Reading a minibinder interface on Immunity protein 53

The most distinctive residue of this site was a tyrosine near the end of the target's last helix, its ring lying against several binder side chains. The target was Immunity protein 53 from Bacteroidota, possibly a single domain of it, and the binder was an 85-residue minibinder. None of these binders was made or assayed, and all structures and binding effects were computed.

Target sequence: MKKITVKEPITGETLVLLGQPEDYNGSQGWRIITPEKDSFVMIEQDGTWQVVDDEIHPEIVEAIGKALRTYARYNSLS

Starting binder: SMMFENRLQSYYDEVKGRGSISIDEAISITENLLKMAKRLKEDEQVILDTEFFLEVLEKLKKKGNDEGIFEHMLMFIKDLMEYLQ

Structure prediction before any mutation:
Amino acid sequence: MKKITVKEPITGETLVLLGQPEDYNGSQGWRIITPEKDSFVMIEQDGTWQVVDDEIHPEIVEAIGKALRTYARYNSLS
Amino acid sequence: SMMFENRLQSYYDEVKGRGSISIDEAISITENLLKMAKRLKEDEQVILDTEFFLEVLEKLKKKGNDEGIFEHMLMFIKDLMEYLQ
Repeated sequence: MKKITVKEPITGETLVLLGQPEDYNGSQGWRIITPEKDSFVMIEQDGTWQVVDDEIHPEIVEAIGKALRTYARYNSLS
Repeated sequence: SMMFENRLQSYYDEVKGRGSISIDEAISITENLLKMAKRLKEDEQVILDTEFFLEVLEKLKKKGNDEGIFEHMLMFIKDLMEYLQ
């Protein structure tokens, strides 16, 4: 489980999230867990991140995807 | 910070210009970037990503796997520069 920090686009406040690799229909997804203990799954398709099981504000999805990039790229080598 | 971004660009240009890098050199550069990021109090995600990449490099070294280190190092530095834009 990996710590993720994201600047909230409206307030500028730093959000601390957790990310965990999770299979989604045979593909590598990432479960994002909020401080309120809500969670949702993100996948990357063609360089674009999307949420598969919730409606999350697009600017937040983009910010989380940017923060996931290194984890997603190198998690298989670790 | 502009100081950290300049250091990233300098390492990128140095590594790219050499055309190759050893795993030990990649670890040394990554350690230096981590120390600098902490000293300059860079964005916490930069520190987390650099710590993670260092972990990856150390595991590759322990396995004796130096395949693709040049490309990994350049791509990692590029990712940080793009993140900070």

That tyrosine was the target's Tyr74. Nearby lay Thr70, Tyr71 and Leu77, the basic Lys66, Arg69 and Arg73, and a strand bearing Lys3 and Thr5. The binder met them with its third and fourth helices. Each variant was compared with the best so far, called the working design.

Changing aspartate 43 to valine and phenylalanine 76 to methionine was expected to weaken binding. Loop position 43 lost a faint touch on the target's Thr5, while Met76, like the ring before it, rested against the target's Thr70. The binder's Gln45 also lost its hydrogen bond to the backbone of the target's Ala67. Neither swap could be blamed alone, and both were dropped.

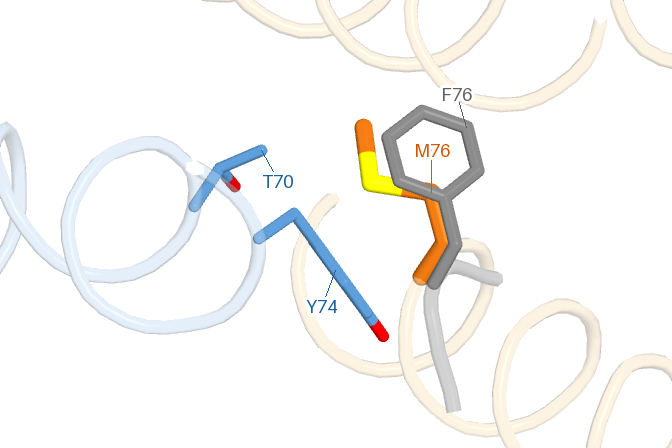
Phenylalanine 76 to methionine beside the target's Thr70 and Tyr74, with the old side chain gray, the new one orange and target residues blue. Each close-up shows one of several predicted models, with close polar atoms joined by dashes; the text counts only contacts that most of the models share.

In the binder's fourth helix, leucine 80 to glutamine strengthened predicted binding. Leucine had made no lasting contact, whereas glutamine hydrogen-bonded to the target's Thr70. An amide can pair with a hydroxyl as a hydrocarbon cannot, which probably explained the gain. Gln80 entered the working design.

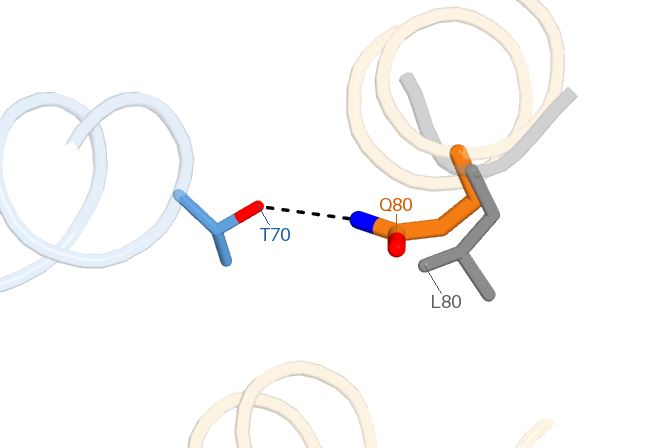
Leucine 80 to glutamine beside the target's Thr70.

Leucine 48 to phenylalanine made the modelled binder hold much less tightly. Leucine had lain along the target's Lys3, but the ring only grazed Thr5 and Tyr71, and the binder's Glu44 lost its salt bridge to Lys3. The larger, stiffer side chain apparently fitted poorly beside the strand, and Leu48 stayed.

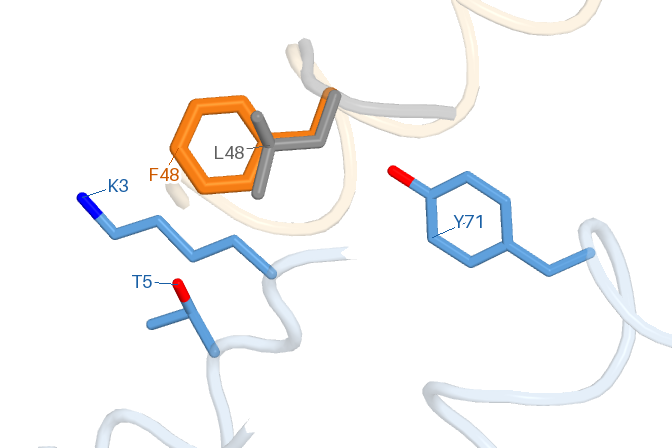
Leucine 48 to phenylalanine with the target's Lys3, Thr5 and Tyr71.

With valine 56 changed to glutamate, predicted binding was greatly reduced. Valine had nestled against the target's Leu77 and Ser78. Glutamate still reached Leu77 and hydrogen-bonded to Ser78, but the binder's His72 lost its backbone hydrogen bond with the target's Tyr74. Placing a charge beside a leucine may have cost more than the new bond repaid. Valine was kept.

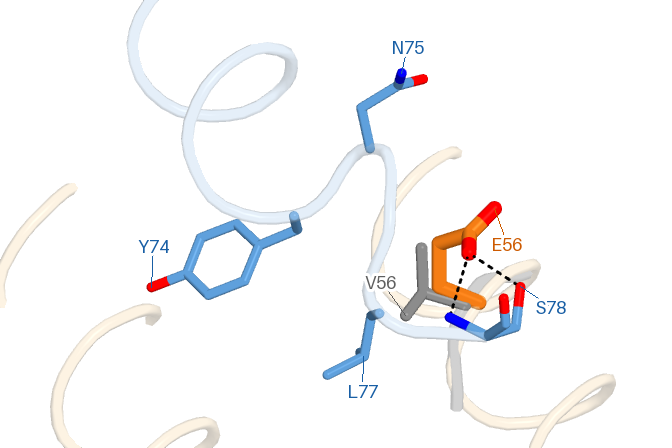
Valine 56 to glutamate near the target's Tyr74, Leu77 and Ser78.

The variant combining phenylalanine 52 to threonine with phenylalanine 76 to methionine was predicted to lose much affinity. It could not be placed reliably on the target, so its contacts were unknown. Phe52 had spanned the target's Lys2, Thr70, Tyr71, Tyr74 and Ser78, a surface that little threonine seemed unlikely to cover, although Met76 may have contributed. Both rings stayed.

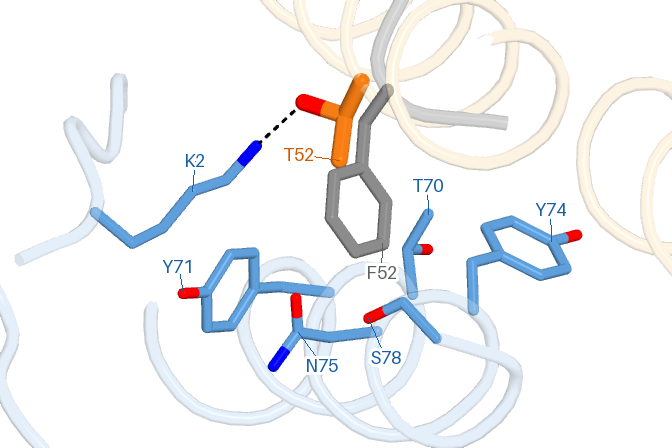
Phenylalanine 52 to threonine among the target's Lys2, Thr70, Tyr71, Tyr74 and Ser78.

Methionine 75 to phenylalanine with aspartate 79 to glutamate was computed to be unfavorable. Position 75 still leaned on the target's Arg73. The longer acid kept the salt bridge to Arg73 and hydrogen-bonded to Thr70, but left the target's Arg69. Preserving charge had not preserved every contact, and the pair was discarded.

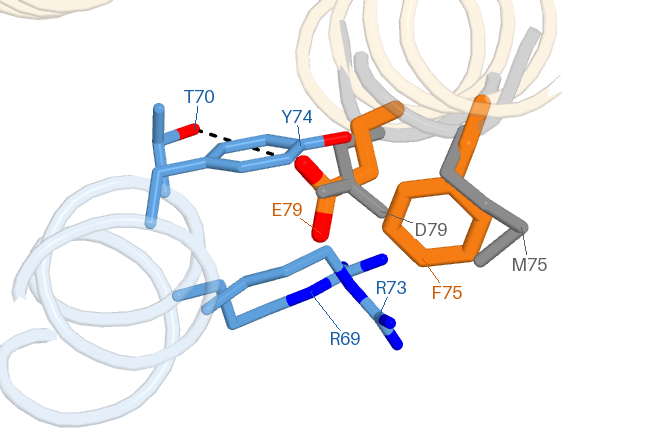
Aspartate 79 to glutamate and methionine 75 to phenylalanine near the target's Arg69, Thr70 and Arg73.

Glutamate 55 to aspartate with phenylalanine 76 to isoleucine was expected to weaken binding severely. Position 55 gave up only a brush with the target's Lys2. Ile76 still met the target's Thr70, but the binder's Gln80 lost its hydrogen bond there. Branching close to the backbone might have disturbed that neighborhood, though the swaps were not separated. Neither was retained.

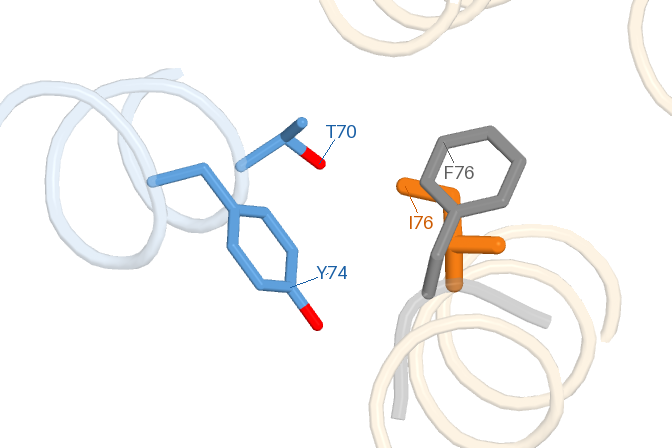
Phenylalanine 76 to isoleucine beside the target's Thr70 and Tyr74.

Phenylalanine 52 to leucine, paired with glutamate 82 to aspartate, sharply weakened modelled binding. Leucine reached the target's Thr70 and Tyr71 but no longer Lys2, Tyr74 or Ser78. Asp82 preserved the salt bridge to the target's Arg69, so the smaller footprint at 52 was the likelier cause. Being hydrophobic was apparently not enough, and the variant was set aside.

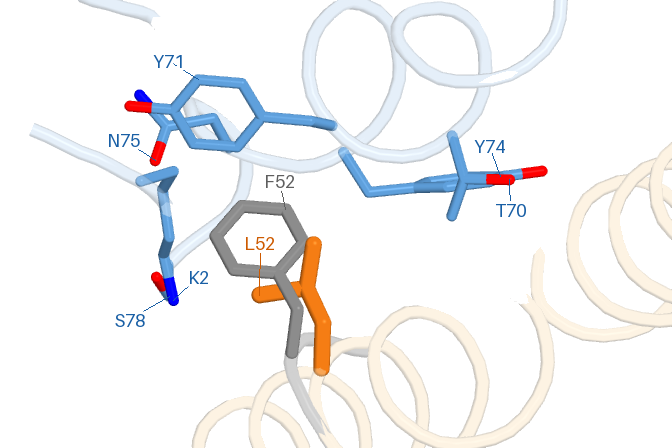
Phenylalanine 52 to leucine among the target's Lys2, Thr70, Tyr71, Tyr74 and Ser78.

Put simply, glutamine 45 to asparagine made the binder stick far less tightly in the prediction. Glutamine had linked the target's strand and helix through hydrogen bonds to Thr5 and the backbone of Ala67. Asparagine, one carbon shorter, held Thr5 but lost Ala67. Reach seemed to matter as much as the amide, and Gln45 remained.

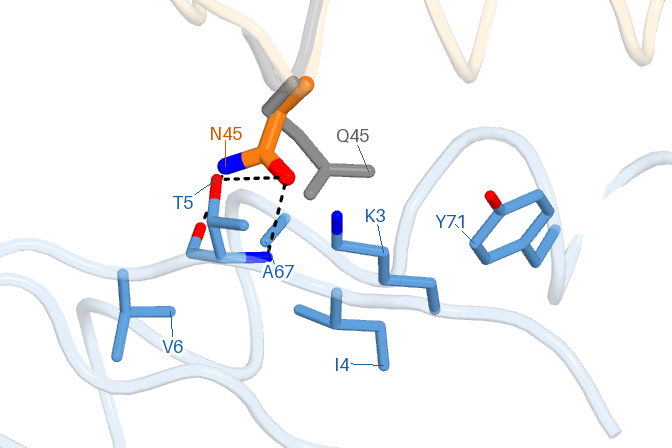
Glutamine 45 to asparagine with the target's Thr5, Ala67 and Tyr71.

With glutamate 82 changed to leucine, predicted binding was roughly maintained. The salt bridge to the target's Arg69 vanished, and leucine found no lasting partner. Exposed ion pairs compete with water and often add little, which may have been the case here. The working design kept glutamate.

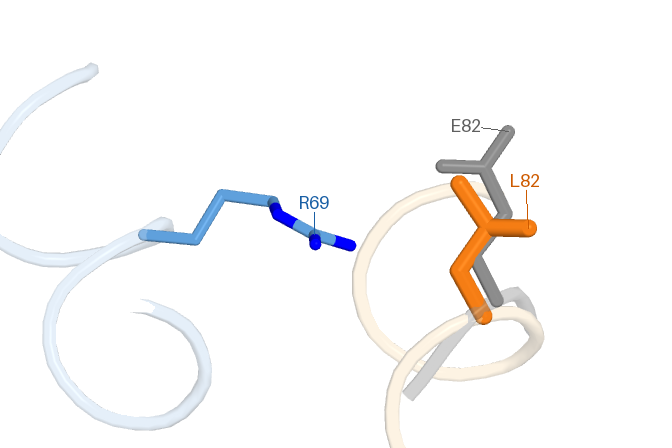
Glutamate 82 to leucine beside the target's Arg69.

The aspartate 49 to tyrosine variant was predicted to lose a great deal of affinity. Aspartate had hydrogen-bonded to the target's Thr70, while tyrosine spread across Ala67, Thr70 and Tyr71 and bonded to the Ala67 backbone. The binder's Gln45 lost that same partner and shifted toward the target's Lys3 and Ile4. The ring seemingly crowded out a well-placed neighbor, and it was not kept.

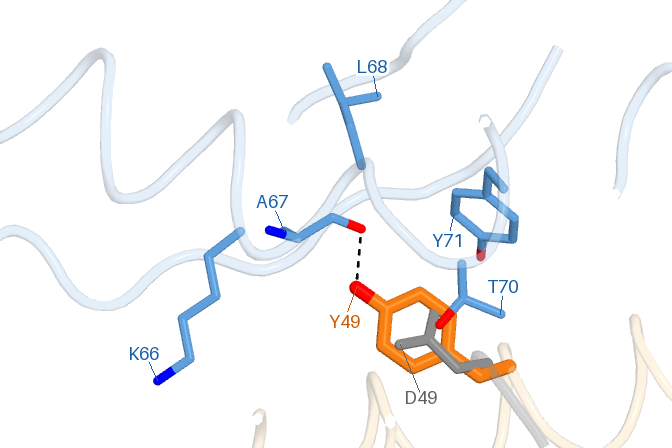
Aspartate 49 to tyrosine against the target's Ala67, Thr70 and Tyr71.

Methionine 75 to phenylalanine with phenylalanine 76 to tryptophan was unfavorable for computed binding. Phe75 left the target's Arg73 and only skimmed Tyr74, while Trp76 traded Thr70 for Tyr74. The added bulk appeared to move contacts without improving the fit, and both swaps were abandoned.

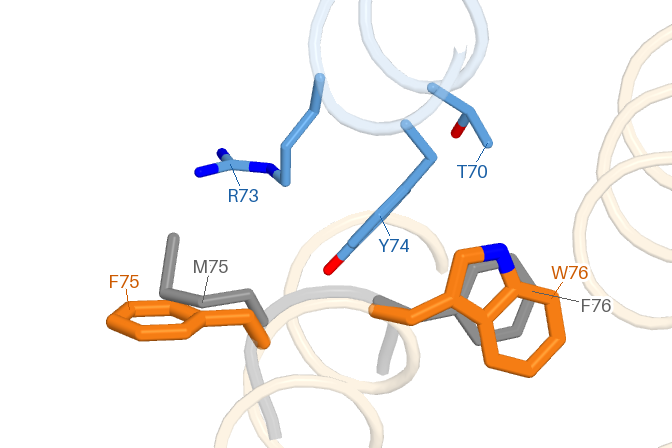
Phenylalanine 76 to tryptophan and methionine 75 to phenylalanine near the target's Thr70, Arg73 and Tyr74.

Glutamate 44 to leucine with leucine 48 to phenylalanine was expected to weaken binding. Leu44 could not form the salt bridge to the target's Lys3. This time Phe48 settled against Lys3 and Thr5, perhaps why the loss was milder than with Phe48 alone, but the binder's Gln45 lost its bond to the target's Ala67. The working design was unchanged.

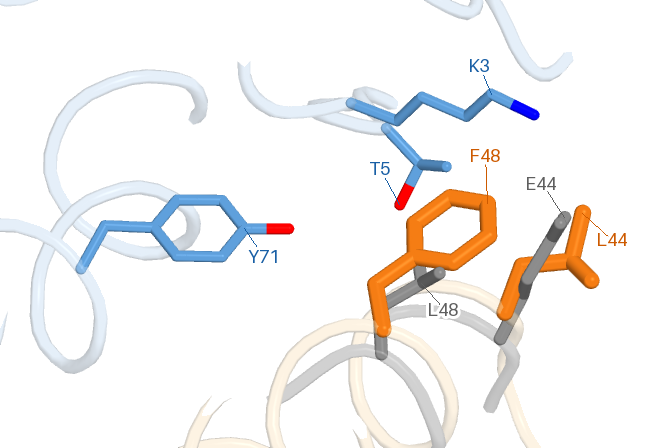
Leucine 48 to phenylalanine and glutamate 44 to leucine with the target's Lys3, Thr5 and Tyr71.

In the fourth helix, histidine 72 to glutamine with tyrosine 83 to glutamate greatly weakened predicted binding. Gln72 kept the target's Leu77 but let go of Tyr74. Tyr83 had lain along the target's Lys66, whereas glutamate hardly reached Lys66 or Arg69 despite its complementary charge. Losing either ring could have been responsible, and neither swap survived.

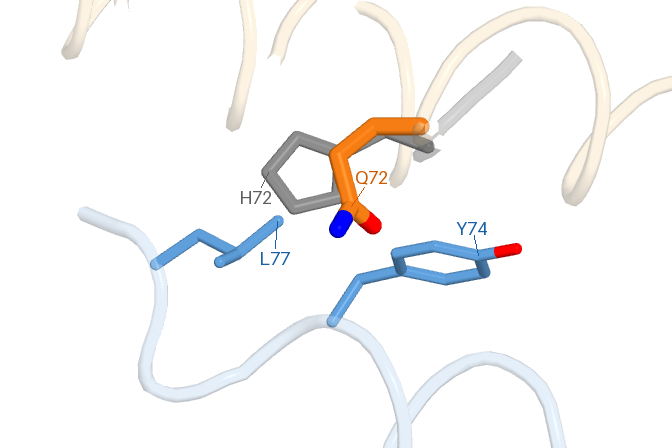
Histidine 72 to glutamine beside the target's Tyr74 and Leu77.

Leucine 48 to alanine with glutamate 82 to leucine made the modelled binder cling much less tightly. Alanine no longer reached the target's Lys3, and the binder's Glu44 and Gln45 lost polar links to the strand. Leu82 merely brushed the target's Lys66 and had been neutral alone, so the missing bulk at 48 was the probable cause. This pair was also dropped.

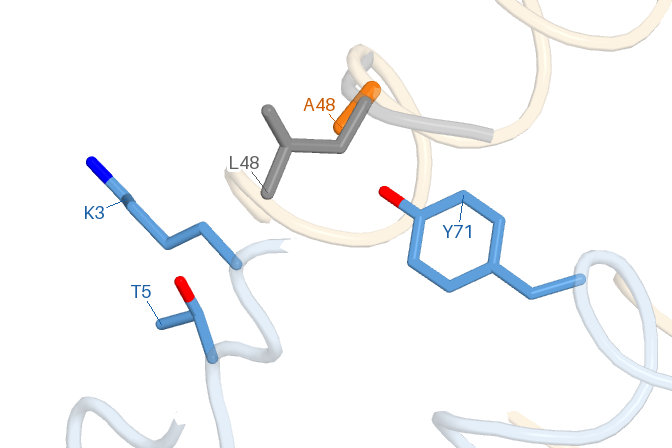
Leucine 48 to alanine with the target's Lys3, Thr5 and Tyr71.

With aspartate 49 changed to asparagine and histidine 72 to tyrosine, predicted binding was enhanced. Asn49 stayed against the target's Thr70 without the hydrogen bond, and Tyr72 kept histidine's contacts with the target's Tyr74 and Leu77. The binder's Gln45 gained a hydrogen bond to the target's Tyr71, and Phe76 now touched Tyr74. A larger ring or the removal of a partly buried charge might have helped. Both swaps joined the working design.

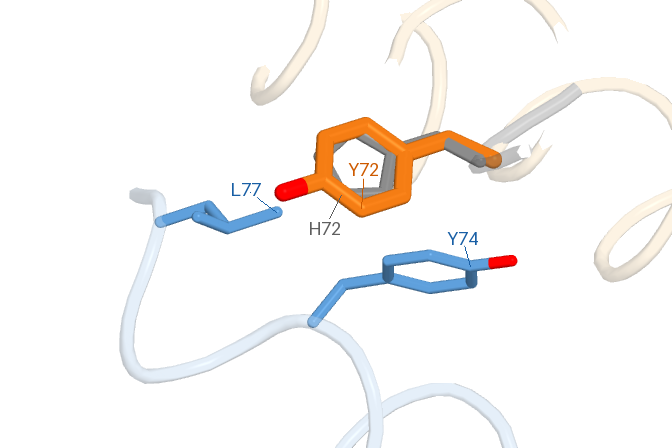
Histidine 72 to tyrosine beside the target's Tyr74 and Leu77.

The variant with glutamate 55 to serine and tyrosine 83 to phenylalanine was predicted to keep about the same affinity. Neither residue at 55 held the target. Phe83 lay along the target's Lys66 as tyrosine had and added a backbone hydrogen bond, suggesting that the hydroxyl was dispensable. The swaps were not adopted.

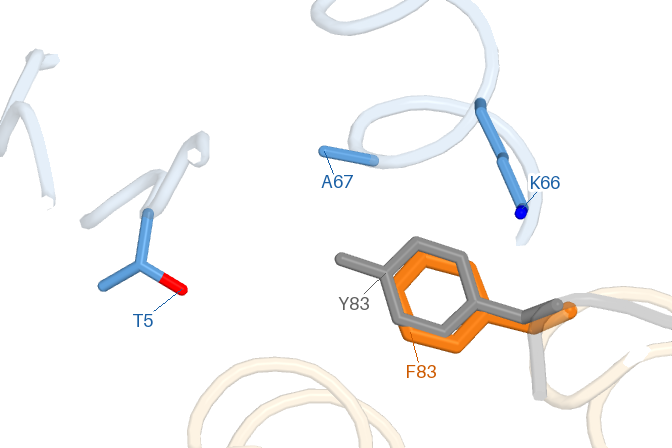
Tyrosine 83 to phenylalanine near the target's Thr5, Lys66 and Ala67.

The best design therefore carried Gln80, Asn49 and Tyr72. Its interface was modelled with confidence, and its predicted binding was far better than the starting binder's.

Final binder: SMMFENRLQSYYDEVKGRGSISIDEAISITENLLKMAKRLKEDEQVILNTEFFLEVLEKLKKKGNDEGIFEYMLMFIKDQMEYLQ

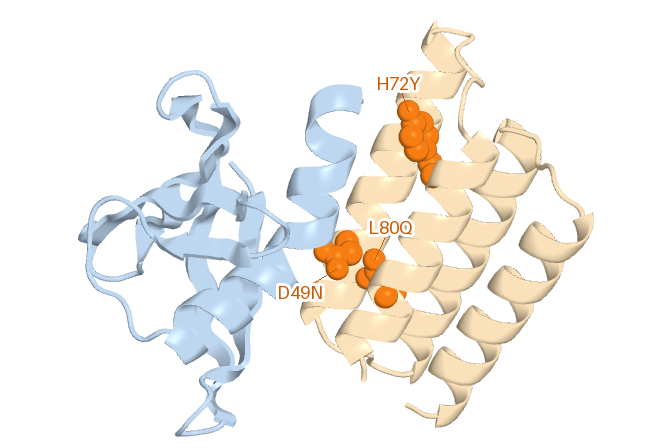
The final complex, with the target pale blue, the binder pale orange and side chains that differ from the start as orange spheres.

The predictions favored binder rings around the target's Tyr74: phenylalanine at 52 and 76 and tyrosine at 72, although changes at these positions always came with another swap. They favored nonpolar valine at 56 beside the target's Leu77 and medium-sized leucine at 48 along its Lys3. The preferred polar residues were glutamine at 45, long enough to link the target's strand and helix, and glutamine at 80 and compact asparagine at 49, both facing its Thr70. Acids at 44 and 79 met the target's basic residues, while 55 and 82 looked tolerant and 83 accepted phenylalanine or tyrosine. The predictions argued against shrinking 45, 48 or 52, putting rings at 48 or 49, and placing an acid at 56.